An aspartate on a short helix, two places along from a second aspartate, gives this site its character: a compact patch of negative charge among loops. The target is a bacterial PAS domain S-box protein, possibly a single domain of it, and the binder is an antibody Fv.

Target sequence: MTLDTGDLSLEQLNAMLLAIPMDLTFTDENDITRYYSEREDLIFSRDPDLIGTDVRDCHSDKSLPGVEQMLGDLKSGKHDYFEAWRDNHNGRFIHTRYIAARDSSGKFVGCLETTQDVTEIRGLAGNKDAL

Starting Fv: VH: EVQLQQSGPELVQPGASVKISCKTSGYTFDYQPMHWVKQSHGKSLEWIGGIIILIDKTSYKQSFKDKATLTVDKSSSTAYMELNSLTSEDSAVYYCATTKLAYWGQGTLVTVSA VL: DILLTQSPAILSVSPGERVSFSCRASQSIDDLLHWFQQRINGSPRLLIEYATDLKSGIPSRFSGSGSGTDFTLTINSVESEDIADYYCQQAISYTRTFGSGTKLEIK

The predicted pose of the binder on its target:
Amino acid sequence: MTLDTGDLSLEQLNAMLLAIPMDLTFTDENDITRYYSEREDLIFSRDPDLIGTDVRDCHSDKSLPGVEQMLGDLKSGKHDYFEAWRDNHNGRFIHTRYIAARDSSGKFVGCLETTQDVTEIRGLAGNKDAL
Amino acid sequence: EVQLQQSGPELVQPGASVKISCKTSGYTFDYQPMHWVKQSHGKSLEWIGGIIILIDKTSYKQSFKDKATLTVDKSSSTAYMELNSLTSEDSAVYYCATTKLAYWGQGTLVTVSA
Amino acid sequence: DILLTQSPAILSVSPGERVSFSCRASQSIDDLLHWFQQRINGSPRLLIEYATDLKSGIPSRFSGSGSGTDFTLTINSVESEDIADYYCQQAISYTRTFGSGTKLEIK
């Protein structure tokens, strides 16, 4: 597959996505969930129905108004991302972003959700040289 | 309004096959998985299988892999379940249901004559 | 398959009483548990999604709690229309499973 700055096989792309130290979820421009990275240590468990389902149907009725507002703002370009975090989620600090993915023309192509355990990162101090 | 309308009751002979339909309206058919559930008289609900329509991925409970076949017709927004080699143990009400089992069909009674 | 154990099999209560239904999973399913009501001759009806979230249109006397392996559905003041079978269902794996159900009777 030819990319803007390189060329990858499908196997290399999948391995690269799984190697990113974040849980990834991608919903397309029609709000349909197309991908999530099935890492061994997912921070939040995923319902298998997620793939191929409108993201609104994967949320409870209670959370839906907030989801719709966020999606509207990402699609319109009012915001390029949203973030959220939970301090002390089972002893971990969990950080999430919801990122508007746009093509080279600026057209919205989907929302990328990233979730990461940043507990150890928050505790880093000073400089550390490579290796 | 989301509606799932199933085909009517079936009275069949042992060894026969039956194909139950589930016609949907009120939502975009391709954008929700479809599930099938069995309920024998006086018993609990038992998941048979489901299909993620957008990517054409079908999953079955192991005990139903040789019993049930799930298909869809996107042009008519209709899901189908075929049950083969029927025995009296297959007599039950069969339901279709959407993602999260949020909306259910009315059920189709299948009676296998002894 | 993930086993869901519901207890008790039958609950008999008077109108206005508080009642709780138990569902225990054989392994952690986080909050991926849904509760259903099935009245006689009816299709199942989704009551609670994701262990705690009340589905729109369901009376506020219903509530859900728990996560991991232990889950509870509660009716804080039982009404005659609540006579039904109640099922829990896990959604963490492709192979969905239901509990055996709890029948609610009114004395």
């Amino acid at each position: 597959m030819t990319l803007d700055t390189g060329d990858l096989s499908l196997e290399q792309l999948n391995a690269m996505l799984l190697a990113i130290p974040m849980d990834l979820t991608f919903t397309d421009e029609n709000d349909i969930t197309r991908y999530y990275s099935e890492r061994e240590d997912l921070i939040f468990s995923r319902d298998p129905d997620l793939i191929g389902t409108d993201v609104r149907d994967c949320h409870s009725d209670k959370s839906l108004p907030g989801v719709e507002q966020m999606l509207g703002d990402l699609k319109s370009g009012k915001h390029d991302y949203f973030e959220a975090w939970r301090d002390n989620h089972n002893g971990r600090f969990i950080h999430t972003r919801y990122i508007a993915a746009r093509d080279s023309s600026g057209k919205f192509v989907g929302c990328l959700e990233t979730t990461q355990d940043v507990t150890e990162i928050r505790g880093l101090a000073g400089n550390k040289d490579a290796l | 309004e989301v509606q799932l309308q199933q085909s009517g009751p079936e009275l069949v002979q042992p060894g026969a096959s039956v194909k139950i339909s589930c016609k949907t309206s009120g939502y975009t058919f391709d954008y929700q998985p479809m599930h099938w559930v069995k309920q024998s008289h006086g018993k609990s609900l038992e998941w048979i299988g489901g299909i993620i329509i957008l990517i054409d991925k079908t999953s079955y409970k192991q005990s139903f892999k040789d019993k049930a076949t799930l298909t869809v017709d996107k042009s008519s927004s209709t899901a189908y379940m075929e049950l083969n080699s029927l025995t009296s143990e297959d007599s039950a009400v069969y339901y279709c249901a959407t993602t999260k089992l949020a909306y259910w069909g009315q059920g189709t009674l299948v009676t296998v004559s002894a | 398959d993930i086993l869901l154990t519901q207890s008790p099999a039958i609950l008999s209560v008077s109108p206005g009483e508080r009642v709780s239904f138990s569902c225990r999973a054989s392994q952690s399913i986080d909050d991926l548990l849904h509760w259903f009501q099935q009245r006689i001759n009816g299709s199942p009806r989704l009551l609670i999604e994701y262990a705690t979230d009340l589905k729109s249109g369901i009376p506020s006397r219903f509530s859900g709690s728990g996560s991991g392996t232990d889950f509870t559905l509660t009716i804080n003041s039982v009404e005659s229309e609540d006579i039904a079978d109640y099922y829990c269902q896990q959604a963490i794996s492709y192979t969905r499973t239901f509990g055996s159900g709890t029948k609610l009777e009114i004395k």

All structures and binding outcomes here are computed, and none is measured. Numbering runs sequentially along each chain, without an antibody scheme. Binder residues carry the prefix VH or VL, and unprefixed residues belong to the target.

That aspartate is Asp49, and its neighbor is Asp47. The site extends from Ile32 and Ser45 to a second acidic stretch around Asp57 and Asp61. Each mutant is compared with the parent, meaning the best design so far.

## Mutant 1: VH position 33

If VH p.Pro33Arg is tested, it should come out level with the parent. This CDR-H1 proline rests against Asp49 and Thr53. Arginine gives up Thr53 but forms a salt bridge with Asp49 and a hydrogen bond to the Pro48 backbone. Neighboring contacts shift, and VH Tyr31 loses its backbone bond to Asp54, so gains and losses may cancel. The parent stays.

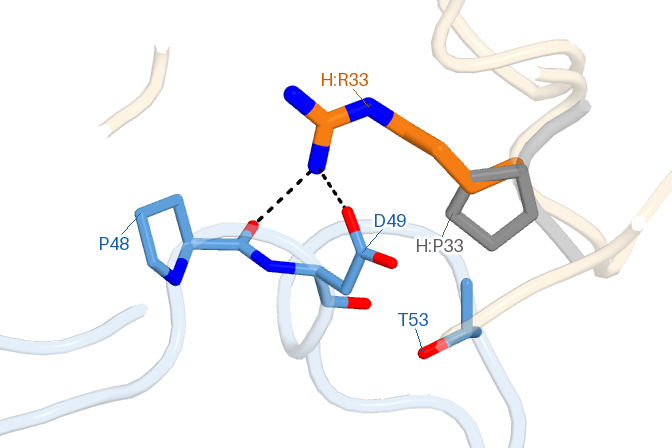
VH p.Pro33Arg beside Pro48, Asp49 and Thr53, with the old side chain gray, the new one orange and target residues blue. Here and below, any dashes link polar atoms that lie close in one sampled model; some don't hold up in repeat predictions, and the text doesn't count them.

## Mutant 2: VL position 96

Variant VL p.Arg96Met, modelled against the target, shows a large loss in affinity. The CDR-L3 arginine forms salt bridges with both Asp47 and Asp49. Methionine is long and flexible but uncharged, and the mutant cannot be placed reliably on the target. The likely lesson is that the paired carboxylates need a positive partner.

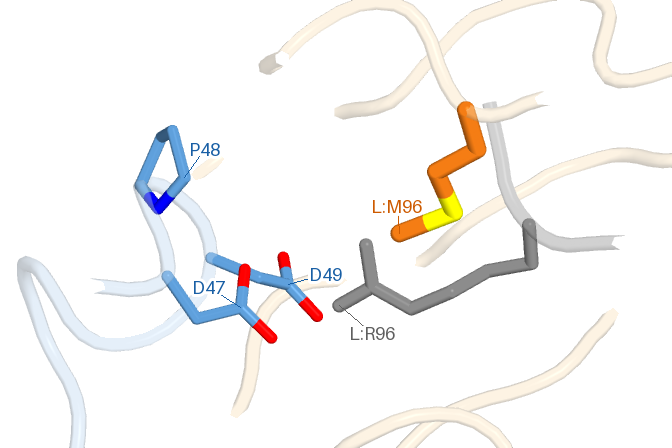
VL p.Arg96Met with Asp47, Pro48 and Asp49.

## Mutant 3: VH position 52 and VL position 32

Together, VH p.Ile52Ala and VL p.Leu32Asp are predicted to reduce affinity sharply. The CDR-H2 isoleucine only grazes Pro48, Ile51 and Gly52, while the CDR-L1 leucine lies along Ser45, Arg46 and Asp47. No dependable binding arrangement emerges for the mutant. An aspartate near Asp47 could be repelled, but the two substitutions cannot be judged separately.

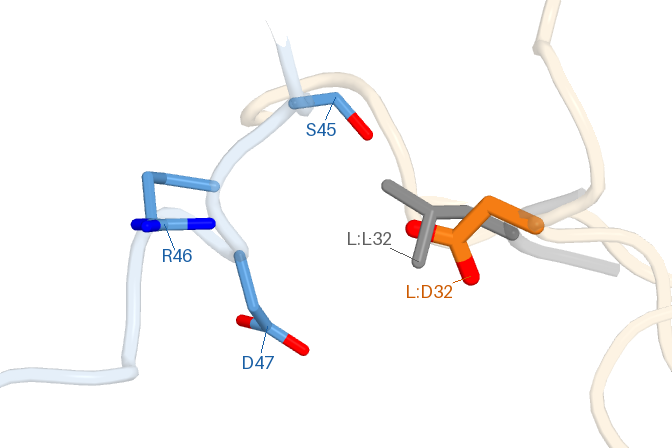
VL p.Leu32Asp with Ser45, Arg46 and Asp47.

## Mutant 4: VL positions 92 and 94

After VL p.Ile92Arg and VL p.Tyr94Phe, predicted binding deteriorates. Both lie in CDR-L3. Arginine keeps the isoleucine's contact with Ser45 and adds a hydrogen bond, while phenylalanine covers Pro48 as tyrosine does. Elsewhere, VL Leu32 loses touch with Asp47, and VH Gln32 no longer packs against Asp57. The new charge finds no salt bridge, but neither substitution can be singled out here.

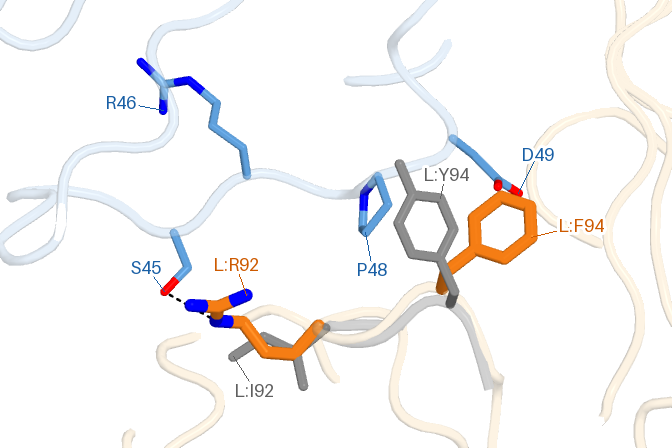
VL p.Ile92Arg and VL p.Tyr94Phe with Ser45, Arg46, Pro48 and Asp49.

## Mutant 5: VL position 96

The expected effect of VL p.Arg96Lys on affinity is negligible. Lysine keeps both of the arginine's salt bridges, to Asp47 and Asp49, and also leans against Asp49. Set beside the methionine result, this suggests that positive charge matters more than arginine's particular guanidinium group. The starting design remains the parent.

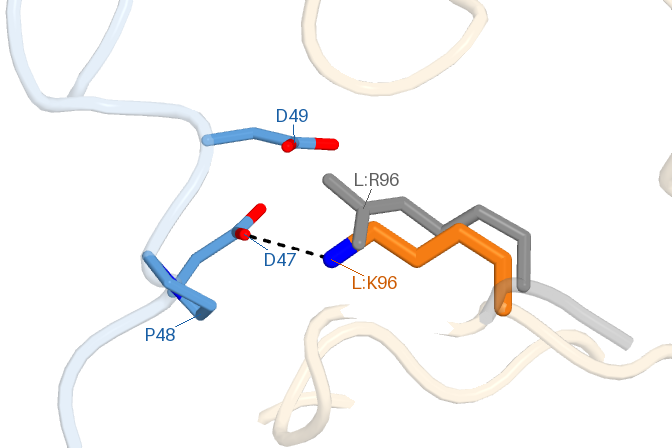
VL p.Arg96Lys with Asp47, Pro48 and Asp49.

## Mutant 6: VH positions 33 and 52

If VH p.Pro33Arg and VH p.Ile52Thr are tested together, they should come out ahead of the parent. Arginine again forms a salt bridge with Asp49, although VH His35 loses its hydrogen bond there. Threonine settles against Gly52, which isoleucine only brushes, and VH Ile55 also reaches that glycine. A smaller side chain may let CDR-H2 sit closer.

Since the arginine alone makes no clear difference, the threonine appears to matter, but whether it needs the arginine is untested. Both substitutions are carried forward in the new parent.

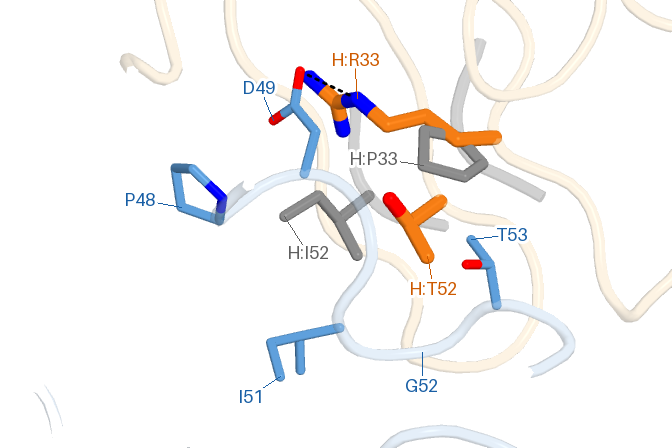
VH p.Pro33Arg and VH p.Ile52Thr with Pro48, Asp49, Ile51, Gly52 and Thr53.

## Mutant 7: VL position 96

Variant VL p.Arg96Tyr shows a computed loss in affinity. Two salt bridges and the packing against Asp49 give way to a single hydrogen bond with Asp47. A neutral hydroxyl can pair with a carboxylate, but it cannot balance the charge of the patch. This probably explains the loss, even with VH Arg33 present.

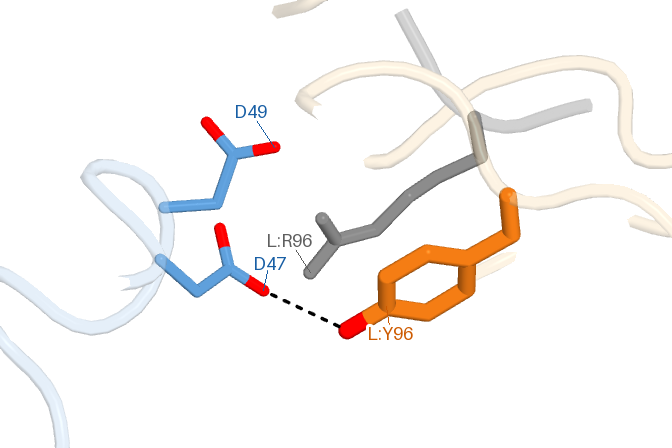
VL p.Arg96Tyr with Asp47 and Asp49.

## Mutant 8: VL position 32

Compared with the parent, VL p.Leu32Tyr is predicted to reduce affinity. In this parent the leucine touches Ser45 and Arg46. Tyrosine contacts Ser45 and Asp47 and hydrogen-bonds to the Ser45 backbone. However, VL Asp30 stops packing against Ser45, VH Ile55 leaves Gly52, and VH Lys100 loses its bond to the Asp57 backbone. The larger ring may buy a local bond at the expense of the wider fit.

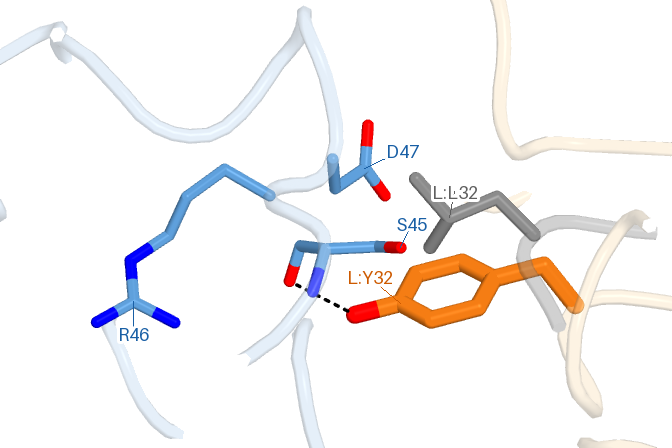
VL p.Leu32Tyr with Ser45, Arg46 and Asp47.

## Mutant 9: VH positions 54 and 100

With VH p.Leu54Thr and VH p.Lys100Glu, modelled binding weakens. In the parent, the CDR-H2 leucine meets Ile32, and the CDR-H3 lysine hydrogen-bonds to the backbone of Asp57 and His59. The mutant binds in a different orientation. Threonine now bonds to Glu68, while glutamate makes backbone-mediated hydrogen bonds with Asp61 and brings like charges close together. With two substitutions and a new pose, the cause remains open.

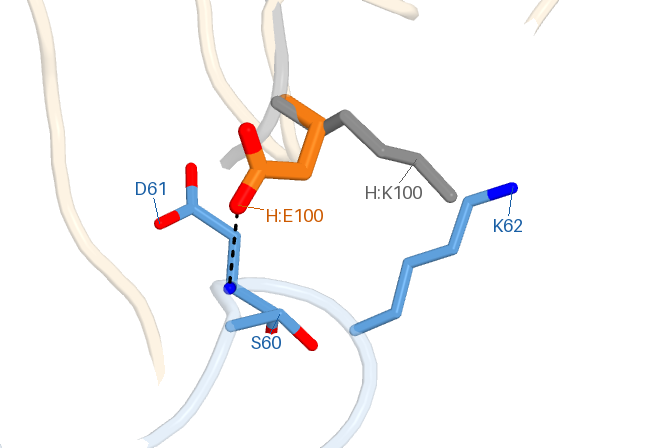
VH p.Lys100Glu with Ser60, Asp61 and Lys62, the old binder overlaid on the new pose.

## Mutant 10: VL position 50

The predicted effect of VL p.Tyr50Gly on affinity is strongly detrimental. This CDR-L2 tyrosine spreads across Cys58, His59 and Ser60 and hydrogen-bonds to the Cys58 backbone. Glycine has no side chain and keeps no stable contact. VH Lys100 gains packing against Leu50 and Asp57 but loses its bond to His59. The tyrosine therefore seems both to cover this segment and to help position the lysine.

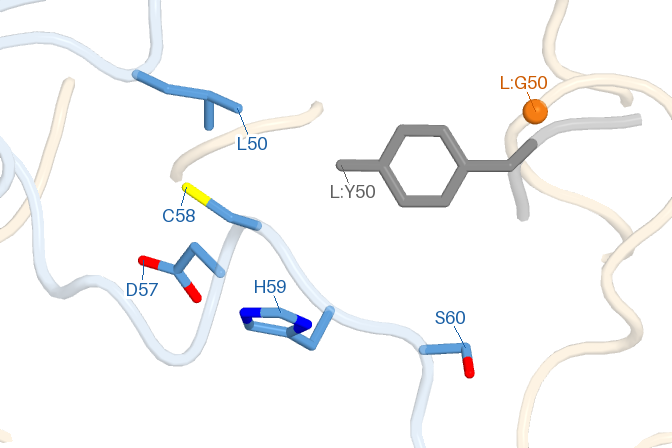
VL p.Tyr50Gly with Leu50, Asp57, Cys58, His59 and Ser60.

## Mutant 11: VH position 100 and VL position 94

If VH p.Lys100Thr and VL p.Tyr94Ile are tested together, they should fall far behind the parent. Threonine touches Asp57 but makes neither of the lysine's backbone hydrogen bonds. Isoleucine keeps the tyrosine's contact with Pro48 and loses the one with Asp49. Lysine's long reach and charged amine suit backbone carbonyls, so its removal is a plausible cause, though either substitution could contribute.

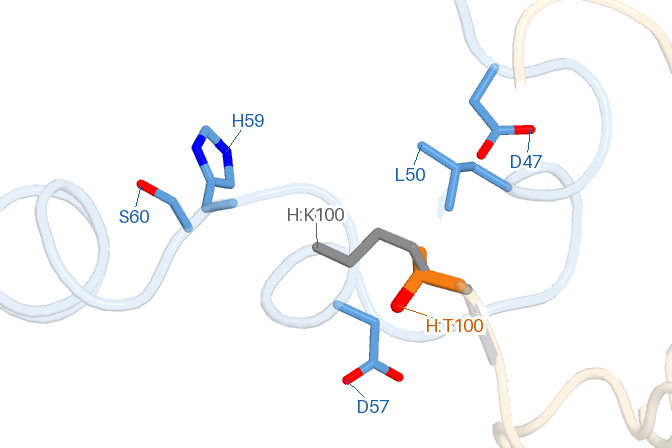
VH p.Lys100Thr with Asp47, Leu50, Asp57, His59 and Ser60.

## Mutant 12: VL positions 50 and 94

The variant carrying VL p.Tyr50Asp and VL p.Tyr94His shows a predicted loss in affinity. Like glycine, aspartate makes no lasting contact in place of the tyrosine over Cys58 to Ser60, and VH Lys100 again loses its bond to His59. Histidine stays on Pro48 and trades packing against Asp49 for a hydrogen bond. The glycine result casts suspicion on VL position 50, but this pair alone cannot settle the matter.

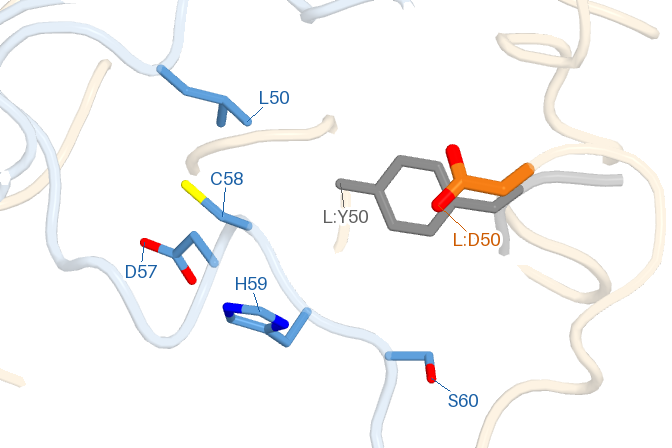
VL p.Tyr50Asp with Leu50, Asp57, Cys58, His59 and Ser60.

## Mutant 13: VL position 30

Relative to the parent, VL p.Asp30Tyr is expected to lower affinity. The CDR-L1 aspartate both touches Ser45 and hydrogen-bonds to it. Tyrosine keeps the touch and loses the bond, with no other change in contacts. A short hydrogen-bond acceptor appears to suit this serine better than a bulky ring.

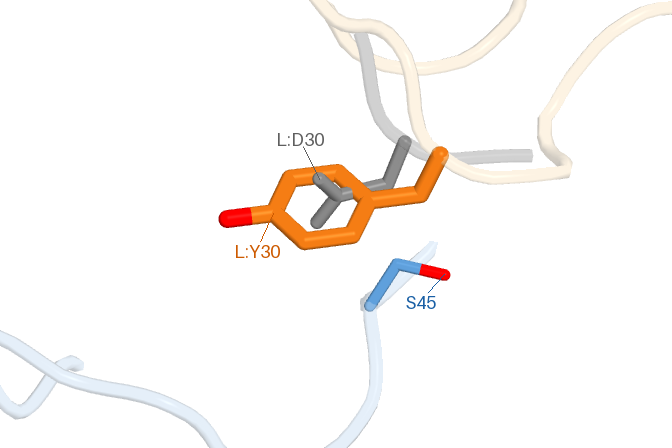
VL p.Asp30Tyr with Ser45.

## Mutant 14: VL position 94

Predicted binding after VL p.Tyr94His remains comparable. Histidine preserves the tyrosine's packing against Pro48 and Asp49 and adds a hydrogen bond to Asp49. That bond may be worth little because the carboxylate already has two charged partners. The result also points to VL p.Tyr50Asp as the source of the loss in mutant 12. The parent keeps its tyrosine.

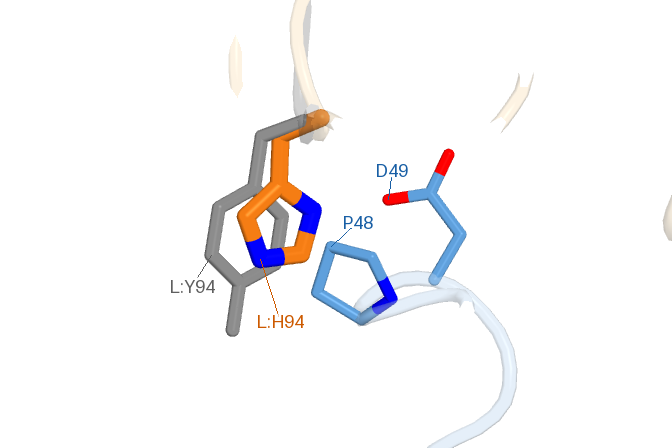
VL p.Tyr94His with Pro48 and Asp49.

## Mutant 15: VL position 96

The computed effect of VL p.Arg96Lys on affinity is beneficial. Lysine and arginine both form salt bridges with Asp47 and Asp49 and both pack against Asp49, so the contacts do not explain the gain. The same substitution is neutral in mutant 5, before VH Arg33 and VH Thr52 are present. Perhaps the slimmer lysine shares Asp49 more easily with VH Arg33. This mutant becomes the parent.

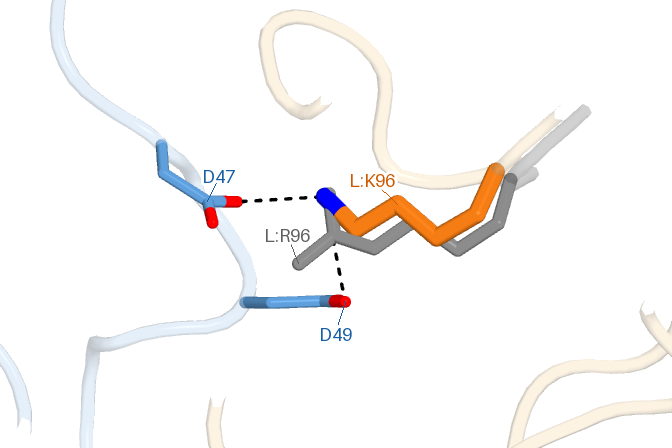
VL p.Arg96Lys with Asp47 and Asp49.

## Mutant 16: VL position 94

If VL p.Tyr94Phe is tested, it should come out even with the parent. Phenylalanine retains the contact with Pro48 and also touches Asp49. Elsewhere, VL Asp30 gains a bond to the Ser45 backbone and VL Asp53 reaches Lys62, without a clear benefit. The tyrosine hydroxyl appears dispensable. That hints at VL p.Ile92Arg as the liability in mutant 4, although the parent there is different. The substitution is not kept.

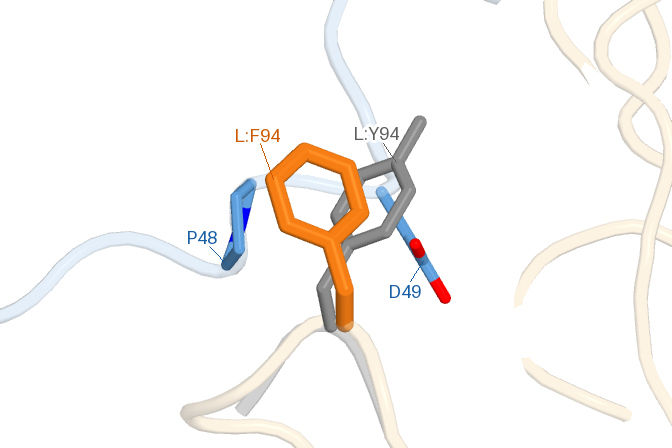
VL p.Tyr94Phe with Pro48 and Asp49.

## The resulting design

The best design is mutant 15, which combines VH p.Pro33Arg, VH p.Ile52Thr and VL p.Arg96Lys. It is predicted to bind far better than the starting Fv, and its interface is modelled with confidence.

Final Fv: VH: EVQLQQSGPELVQPGASVKISCKTSGYTFDYQRMHWVKQSHGKSLEWIGGITILIDKTSYKQSFKDKATLTVDKSSSTAYMELNSLTSEDSAVYYCATTKLAYWGQGTLVTVSA VL: DILLTQSPAILSVSPGERVSFSCRASQSIDDLLHWFQQRINGSPRLLIEYATDLKSGIPSRFSGSGSGTDFTLTINSVESEDIADYYCQQAISYTKTFGSGTKLEIK

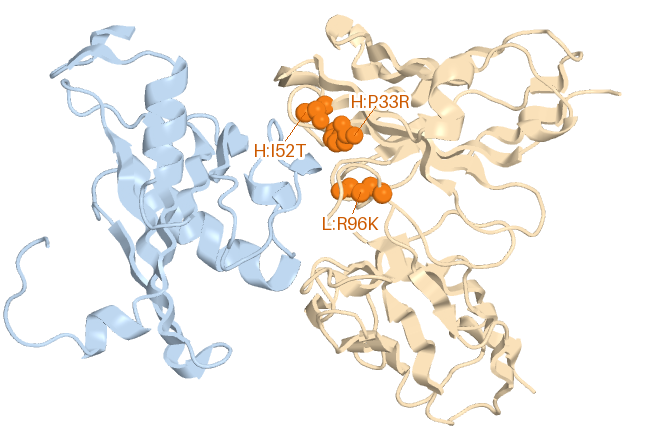
The final complex, with the target pale blue, the binder pale orange and the side chains that differ from the start as orange spheres.

## What the target wants

The predictions favor positive charge facing Asp47 and Asp49. VL position 96 needs lysine or arginine, with lysine preferred once VH Arg33 shares Asp49 and VH Thr52 sits against Gly52.

They also favor tyrosine at VL position 50, over Cys58 to Ser60. Lysine at VH position 100, bonded to the Asp57 and His59 backbone, looks worth keeping, though it is only ever replaced alongside another substitution. Near Ser45, the preferred residues are a short hydrogen-bonding aspartate at VL position 30 and leucine at VL position 32. VL position 94 accepts tyrosine, histidine or phenylalanine against Pro48. The contacts of VL Asp53, VL Lys55 and VL Ser56 with Ser60 and Asp61 are present in the final design but untested.

The predictions argue against neutral residues at VL position 96, small residues at VL position 50 and tyrosine at VL positions 30 and 32. New acidic residues also deserve caution, since every mutant that introduces one is predicted to bind less well, although each carries a second substitution.